The target is a GFA family protein from Gammaproteobacteria, or possibly one domain of it.

Target sequence: MIETTKISATCACGALRLDIKGRPVVQLVCHCTDCRAFSGQPYTEAAFFQAAHCQIHGQTEAMTLNGGSGFPKIHHSCARCKTPLFVTVGALNGACAVPAYRLSPFQFKPQAHIWTREKLDTVSLPTDAPHSPDLPPKPLLDIMLGQFWSKGNE

Starting binder sequence: SALEEFLRLAEQLFNTEDDKERRKLARQMNKIARNSGFSVKLEMYKSPRIGKFYAFVGITPPGGEMVAFVVEADTEEELDEALEDAIKILQ

A model of the two together, with the target as the first chain:
Amino acid sequence: MIETTKISATCACGALRLDIKGRPVVQLVCHCTDCRAFSGQPYTEAAFFQAAHCQIHGQTEAMTLNGGSGFPKIHHSCARCKTPLFVTVGALNGACAVPAYRLSPFQFKPQAHIWTREKLDTVSLPTDAPHSPDLPPKPLLDIMLGQFWSKGNE
Amino acid sequence: SALEEFLRLAEQLFNTEDDKERRKLARQMNKIARNSGFSVKLEMYKSPRIGKFYAFVGITPPGGEMVAFVVEADTEEELDEALEDAIKILQ
């Protein structure tokens, strides 16, 4: 089945836009301190997309962080207004992780909560959702690695 | 066949959360790959916050699709066995 969905993320000033075709590979709620610092949110609802499905329009200001996992992640903000917009993950063949509230049209459907060891005490985890103290739960992690490593141009 | 056994082990790996058993399955899959002409991709990472080691492993049968998985370990020595198997396959 071939299905094309057009989604975009845009910074506050409009100068930086990420255009995305297709559906996300995985959707996660990240509680790590790096995601909280980058987004200014108590946790980040993030959708992960194939690099080949993403097109960047405008200028980014980039900062590389390793985070808790140890894989380098490049955080991209608008060069003009400094809105943090997306993260690229080299270990996943350049996968684009985008905060769900930046995506339109989009309905976020979380598959797991990750890095819960760093969760704010004031945040409650749902009892019916998988969660992990660090990386995604192994079944999900293996599936997403397979998709990013073998299907990056689909 | 070697491919059928490889895929059976991959299914077991996807359903196994125990790190010790996952490493055992990964070693079995690497051995089949070595003996059957499969190609192997390996990336190793160390978490600076929790000290765990991760091996990202991708194994591609001839003319087939990659099967990828993650192995977690508490020590680099535990991961070196997977690298040694992959190096032998590549040589």

Every structure and effect described here is computed, so each verdict rests on a prediction rather than an assay.

The first design combines R22W and K46E, which on this prediction would make binding weaker. In the binder's second helix, position 22 has no lasting target contact as arginine or tryptophan, while position 46, in the first strand, only grazes target S69 and G70 with either charge. Elsewhere, binder K41 and E43 gain hydrogen bonds to target W149, and binder V70 loses its backbone bond to target D142. These shifts implicate neither substitution in particular, and the starting design is kept.

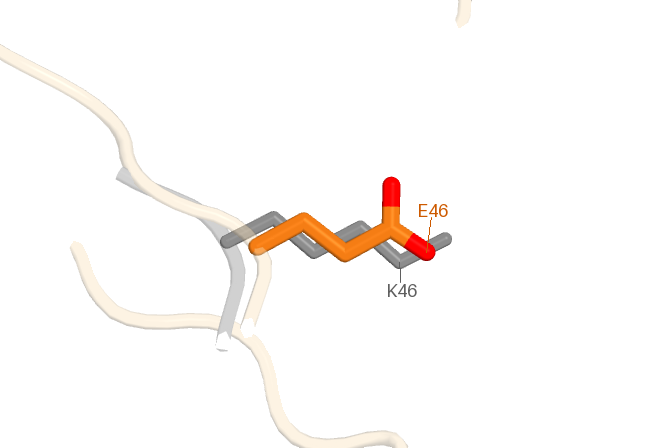
K46E, with the old side chain gray and the new one orange; target residues, blue in these close-ups, are too distant to appear. Dashes in these pictures mark polar contacts in a single prediction; only those that persist from model to model count as bonds in the text.

If F14S were made, binding would probably be about the same. Neither the aromatic ring nor the small polar serine holds a contact with the target from this first-helix position, which may explain the tolerance. The substitution is not retained.

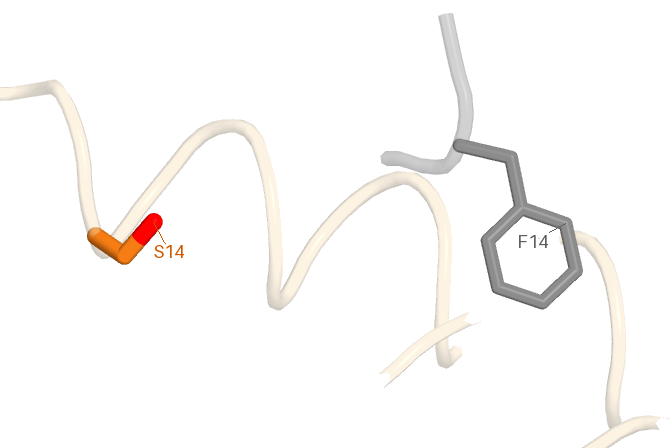
F14S, with the old binder laid onto the new pose and no target residue close enough to draw.

With E17D and Y45H, engagement of the target is predicted to fade relative to the starting design. Binder E17 lies in a loop without a regular partner, whereas Y45, in the first strand, rests against target F71 and A91. The variant cannot be placed reliably. A smaller, more polar histidine may cover this nonpolar patch less well, but its effect is not separable from that of E17D, and both are dropped.

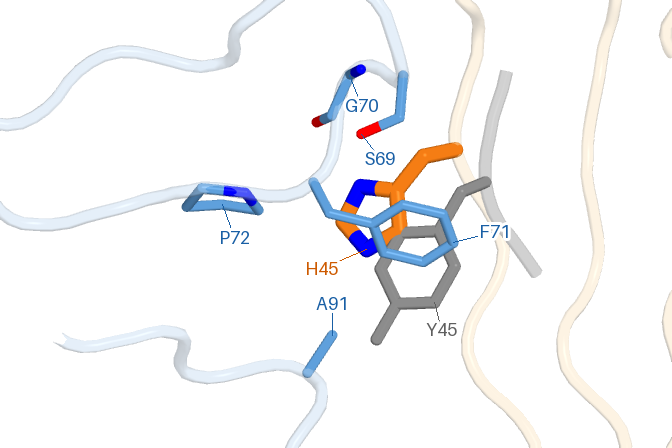
Y45H beside target S69, G70, F71, P72 and A91.

Under A68D and E72L, both in the binder's third strand, predicted binding is far worse. A68 originally lies against target L145, and E72 sits near the like charge of target D134. The variant has no dependable placement, and is discarded. Pressing a carboxylate against leucine could cost more than removing a repulsion gains, although the pair does not establish this.

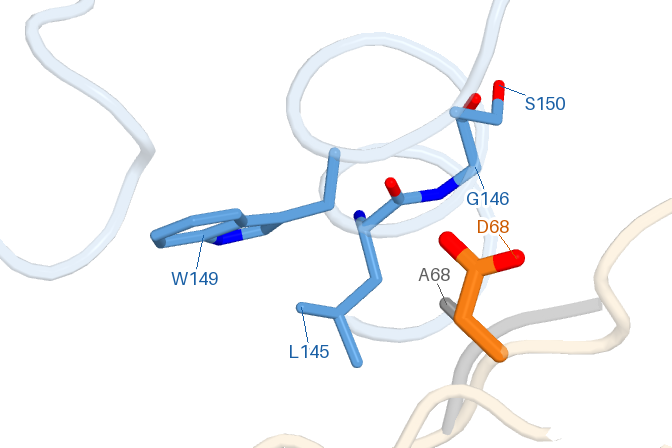
A68D with target L145, G146, W149 and S150.

Introducing R27K is expected to raise binding to the target. This second-helix position keeps its positive charge and forms no persistent target contact before or after, so the contacts do not explain the gain. The R27K variant becomes the best design so far.

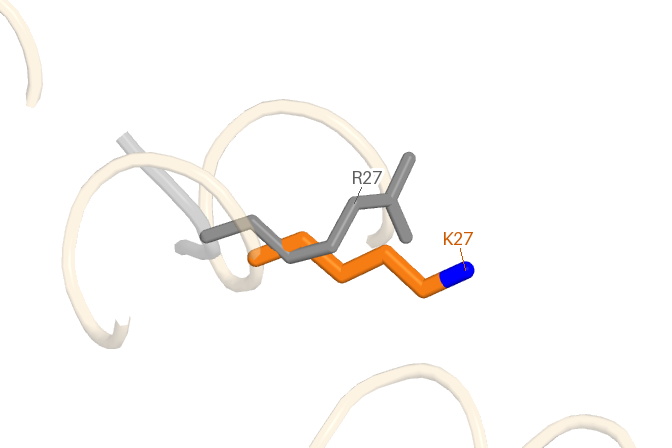
R27K, with no target residue near enough to be shown.

The variant carrying K41L and S47V is modelled to engage the target far less strongly than the best design so far. In the binder's first strand, K41 hydrogen-bonds to target N93 and lies along W149, while S47 bonds to the backbone of target G68 and touches S69. No trustworthy complex emerges. Neither aliphatic replacement can make a side-chain hydrogen bond, so either could contribute, and neither is kept.

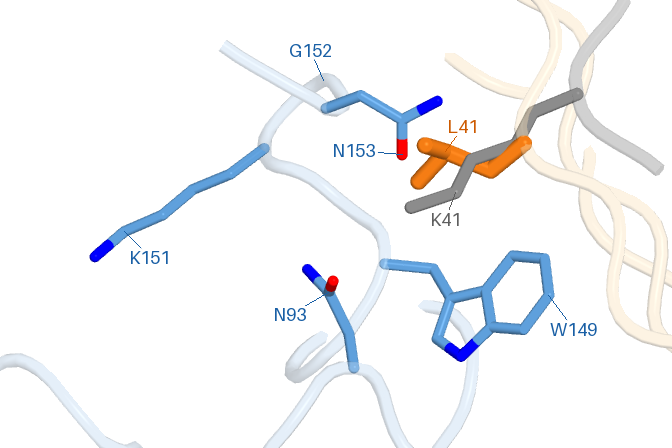
K41L near target N93, W149 and K151 to N153.

On this prediction, F69T would make binding weaker, and it is set aside. The binder's third-strand phenylalanine only brushes target D142 and L145, whereas threonine hydrogen-bonds to D142. Binder Y54 and V70 add contacts with target S69 and L145, respectively, but I50 loses target D134. A new hydrogen bond thus need not improve a design, perhaps here because the larger ring helps support the binder's fold.

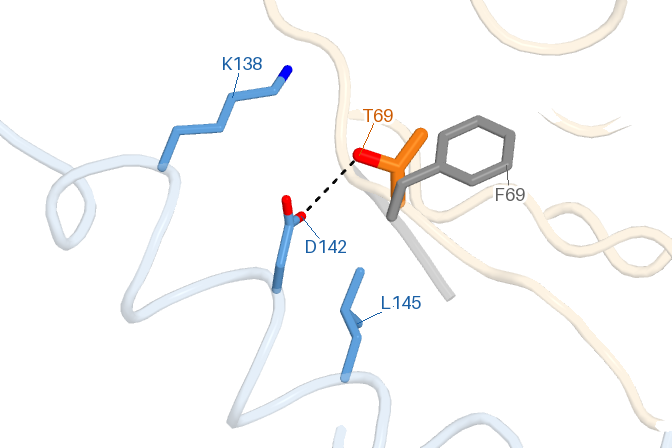
F69T with target K138, D142 and L145.

If K41R and V57I were made together, binding would probably be greatly improved. Arginine preserves the lysine's hydrogen bond to target N93 and its contact with W149, and position 57, in the second strand, still only skims target L145 and W149.

The differences appear elsewhere. Binder E17 meets target P139, D19 forms a salt bridge with target K138, and Y54 bonds to the backbone of target S69, although V70 gives up a backbone bond to K138. The slightly larger side chains may reseat the binder, but neither can be credited alone. Both join R27K in the best design so far.

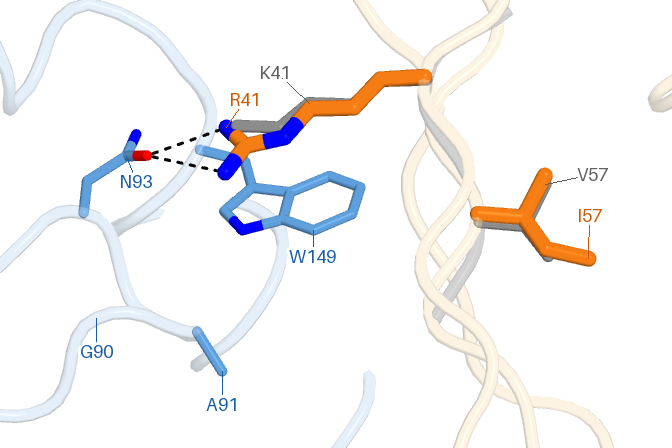
K41R and V57I, with target G90, A91, N93 and W149.

With R49M, predicted engagement falls sharply, so the arginine stays. From a binder loop, R49 forms salt bridges with target D34 and E118 and lies against G68. Methionine offers a long side chain without the charge, and the variant's position on the target is uncertain. This acidic pocket appears to need a positive partner.

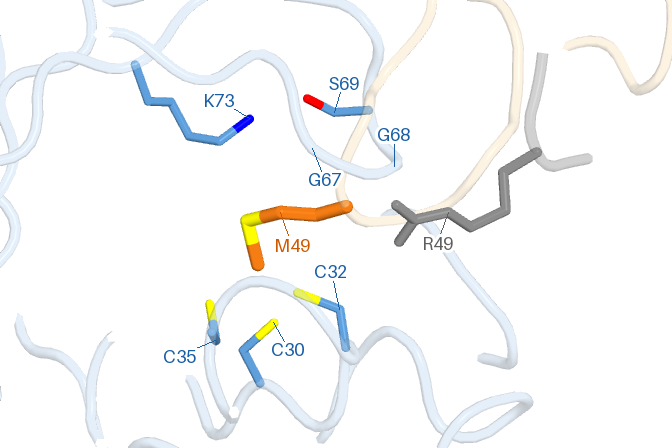
R49M laid onto the earlier design's pose, with target C30, C32, C35, G67 to S69 and K73.

Under E43K, computed binding is much worse, and the substitution is rejected. Binder E43 lies against target W149, while the lysine variant yields no reliable arrangement. Lost packing is an incomplete explanation, since lysine can also lie along an aromatic ring. Placing a positive charge two positions from binder R41, on the same face of the strand, may be the difficulty.

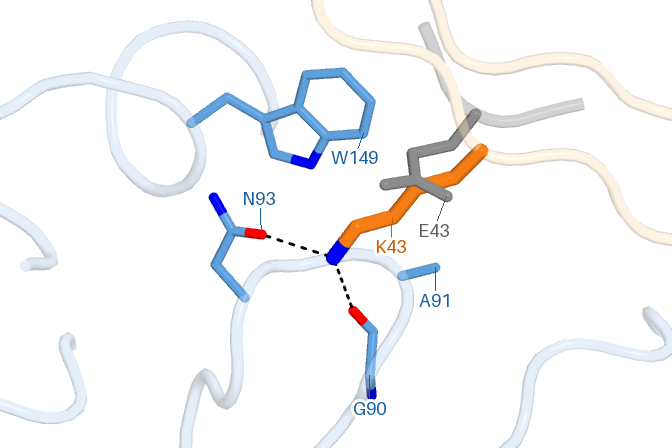
E43K with target G90, A91, N93 and W149.

Introducing D19R is predicted to lower binding greatly. The aspartate, in the binder's second helix, pairs with target K138, whereas arginine finds no stable partner. Binder F14, E17 and R22 also lose their respective contacts with target D142, P139 and K138, and binder K52 approaches the like charge of target R117. Reversing the charge plausibly releases this whole helical edge, so D19 is retained.

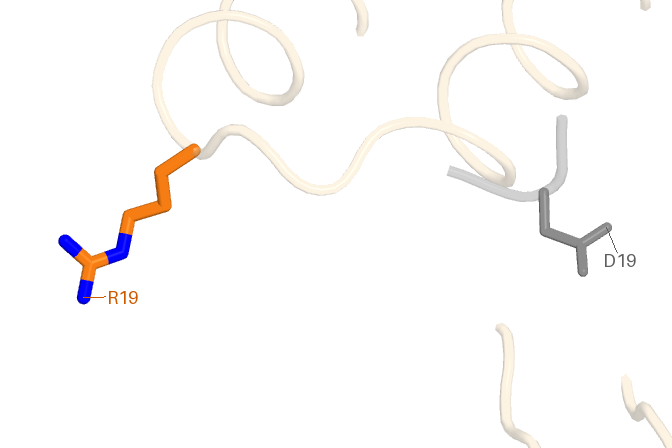
D19R, with the old binder laid onto the new pose and no target residue within drawing range.

The Y45V variant is computed to engage the target far less strongly than the best design so far. Valine still touches target F71, as tyrosine does, and adds G70. Other strand contacts appear, including binder F56 with target L92, but binder F14, E17 and D19 all lose their partners. The short, branched side chain may seat the sheet differently at the expense of the helical edge. Tyrosine is kept.

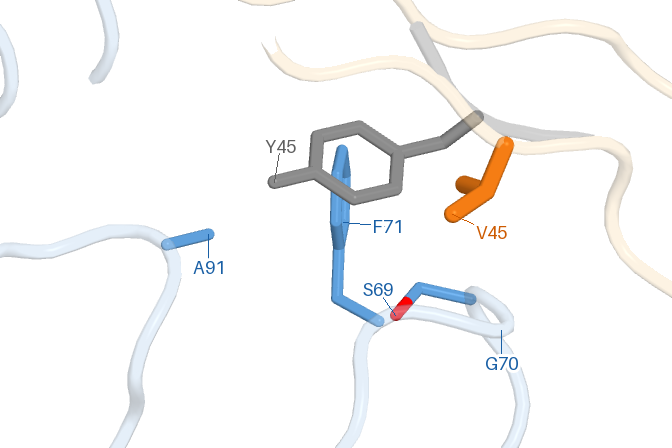
Y45V beside target S69, G70, F71 and A91.

On this prediction, Y54R would make binding much weaker. In the binder's second strand, Y54 both hydrogen-bonds to the backbone of target S69 and fits against S69, F71 and L135. The arginine variant cannot be positioned with confidence and is not pursued. Although arginine can donate hydrogen bonds, its flexible, charged side chain is probably a poor replacement for a ring between hydrophobic residues.

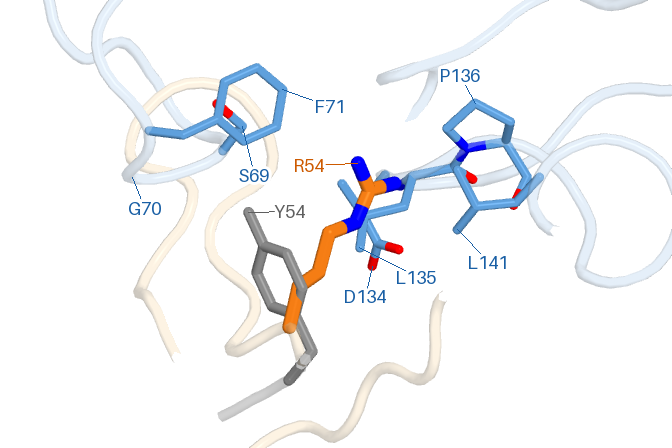
Y54R laid onto the earlier design's pose, with target S69 to F71, D134 to P136 and L141.

If R41L and Y45F were made, binding would probably be severely compromised. Leucine cannot reproduce binder R41's hydrogen bond to target N93, while phenylalanine retains the ring that meets target F71 but lacks the hydroxyl. The modelled complex is too uncertain to supply new contacts, and the pair is dropped. Both designs with leucine at 41 fare badly, but each carries a second substitution.

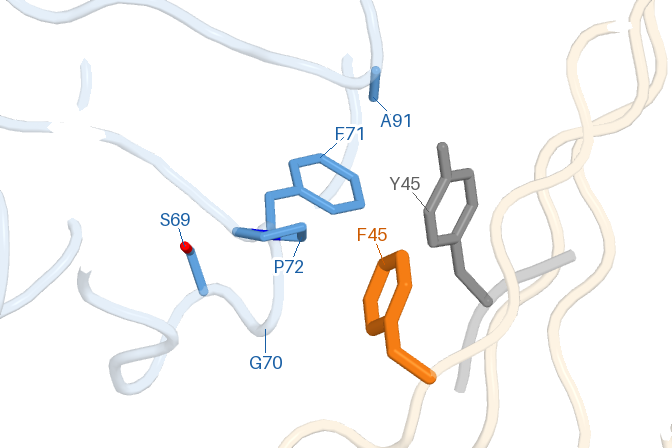
Y45F with target S69 to P72 and A91.

With V70P, engagement of the target likely fades markedly. Binder V70, in the third strand, touches target L141 and makes a backbone hydrogen bond to D142. Proline keeps L141 and adds L145, but the bond disappears, as do the contacts of binder F14, E17 and D19. Proline lacks an amide hydrogen and restricts the backbone, which probably outweighs the added packing. Valine remains.

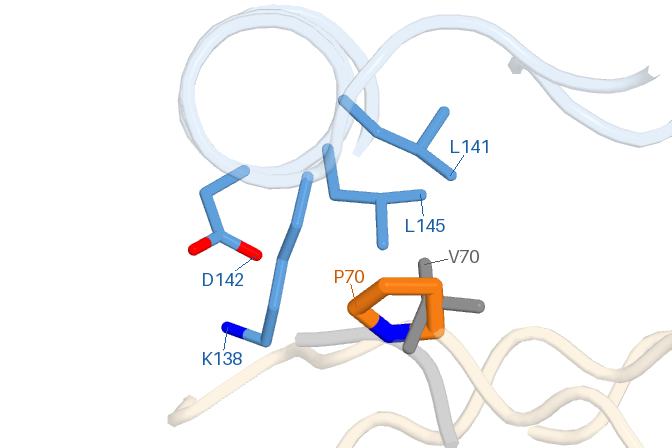
V70P with target K138, L141, D142 and L145.

Under R22K and Y45W, predicted binding is far worse, and neither is adopted. In the best design so far, binder R22 rests against target K138 and forms a salt bridge with D142, while Y45 contacts target F71. No credible placement is found for the variant. Lysine's shorter reach or tryptophan's bulk could be responsible, and this design cannot distinguish them.

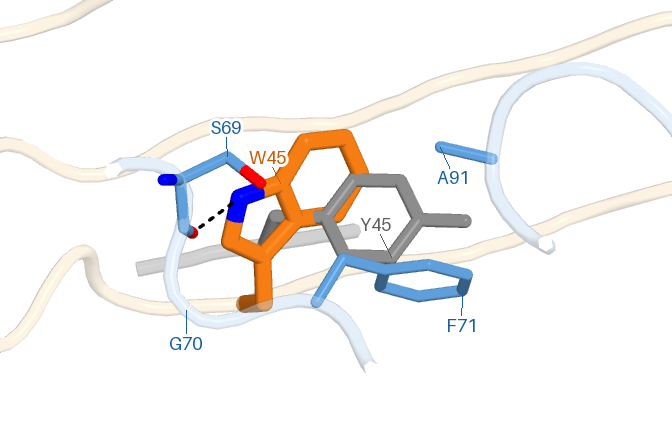
Y45W with target S69, G70, F71 and A91.

Introducing P62K is expected to lower binding substantially, so proline is retained. Neither residue maintains a target contact from this binder loop, yet binder F14, E17 and D19 lose their partners while Y45, S47 and V70 gain contacts. Local contacts do not account for the result, although proline may stiffen the loop and help position the strands.

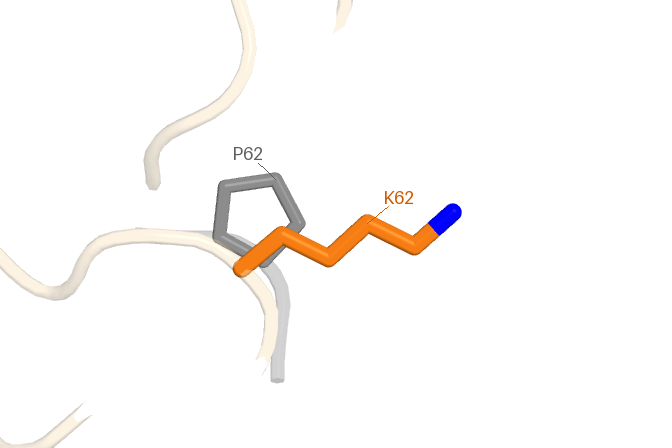
P62K, with no target residue close enough to appear.

The best design overall carries R27K, K41R and V57I. Its modelled interface is confident, and it is predicted to bind far better than the starting design.

Final binder sequence: SALEEFLRLAEQLFNTEDDKERRKLAKQMNKIARNSGFSVRLEMYKSPRIGKFYAFIGITPPGGEMVAFVVEADTEEELDEALEDAIKILQ

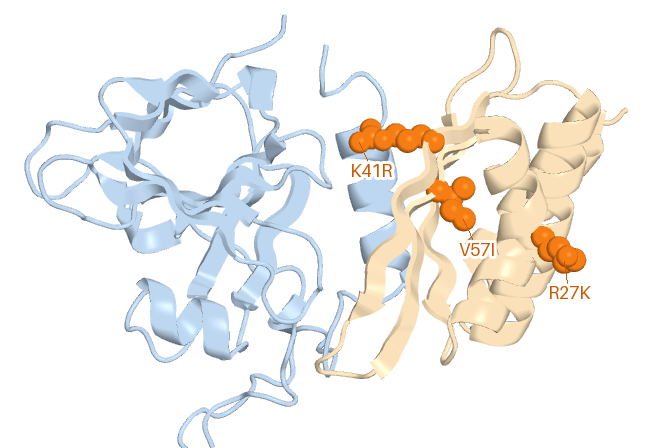
The final complex, with the target pale blue, the binder pale orange and side chains that differ from the start as orange spheres.

The predictions favor a binder whose sheet covers the target's hydrophobic surface. Binder Y45, Y54 and F56 surround target F71, with Y54 also bonding to the target backbone, and A68 and V70 meet target L145 and L141. Target W149 is covered by binder R41, E43, F56 and M66, while binder I50 lies against target W115. Tyrosine is preferred at 45 and 54, glutamate at 43, and a residue able to keep the backbone hydrogen bond at 70. The case for a long hydrogen-bond donor at 41, serine at 47 and a small nonpolar residue at 68 rests on their contacts and on paired substitutions.

Around this surface, the predictions favor complementary charges: binder R49 for target D34 and E118, D19 and E72 for target K138, and R22 for target D142. They disfavor removing the charge at 49, reversing it at 19 or 43, placing proline at 70, and replacing F69 or P62 merely because they have little contact with the target. Above all, several variants add sheet contacts while losing those of the helical edge and fare much worse, suggesting that this target is best served by holding both regions at once.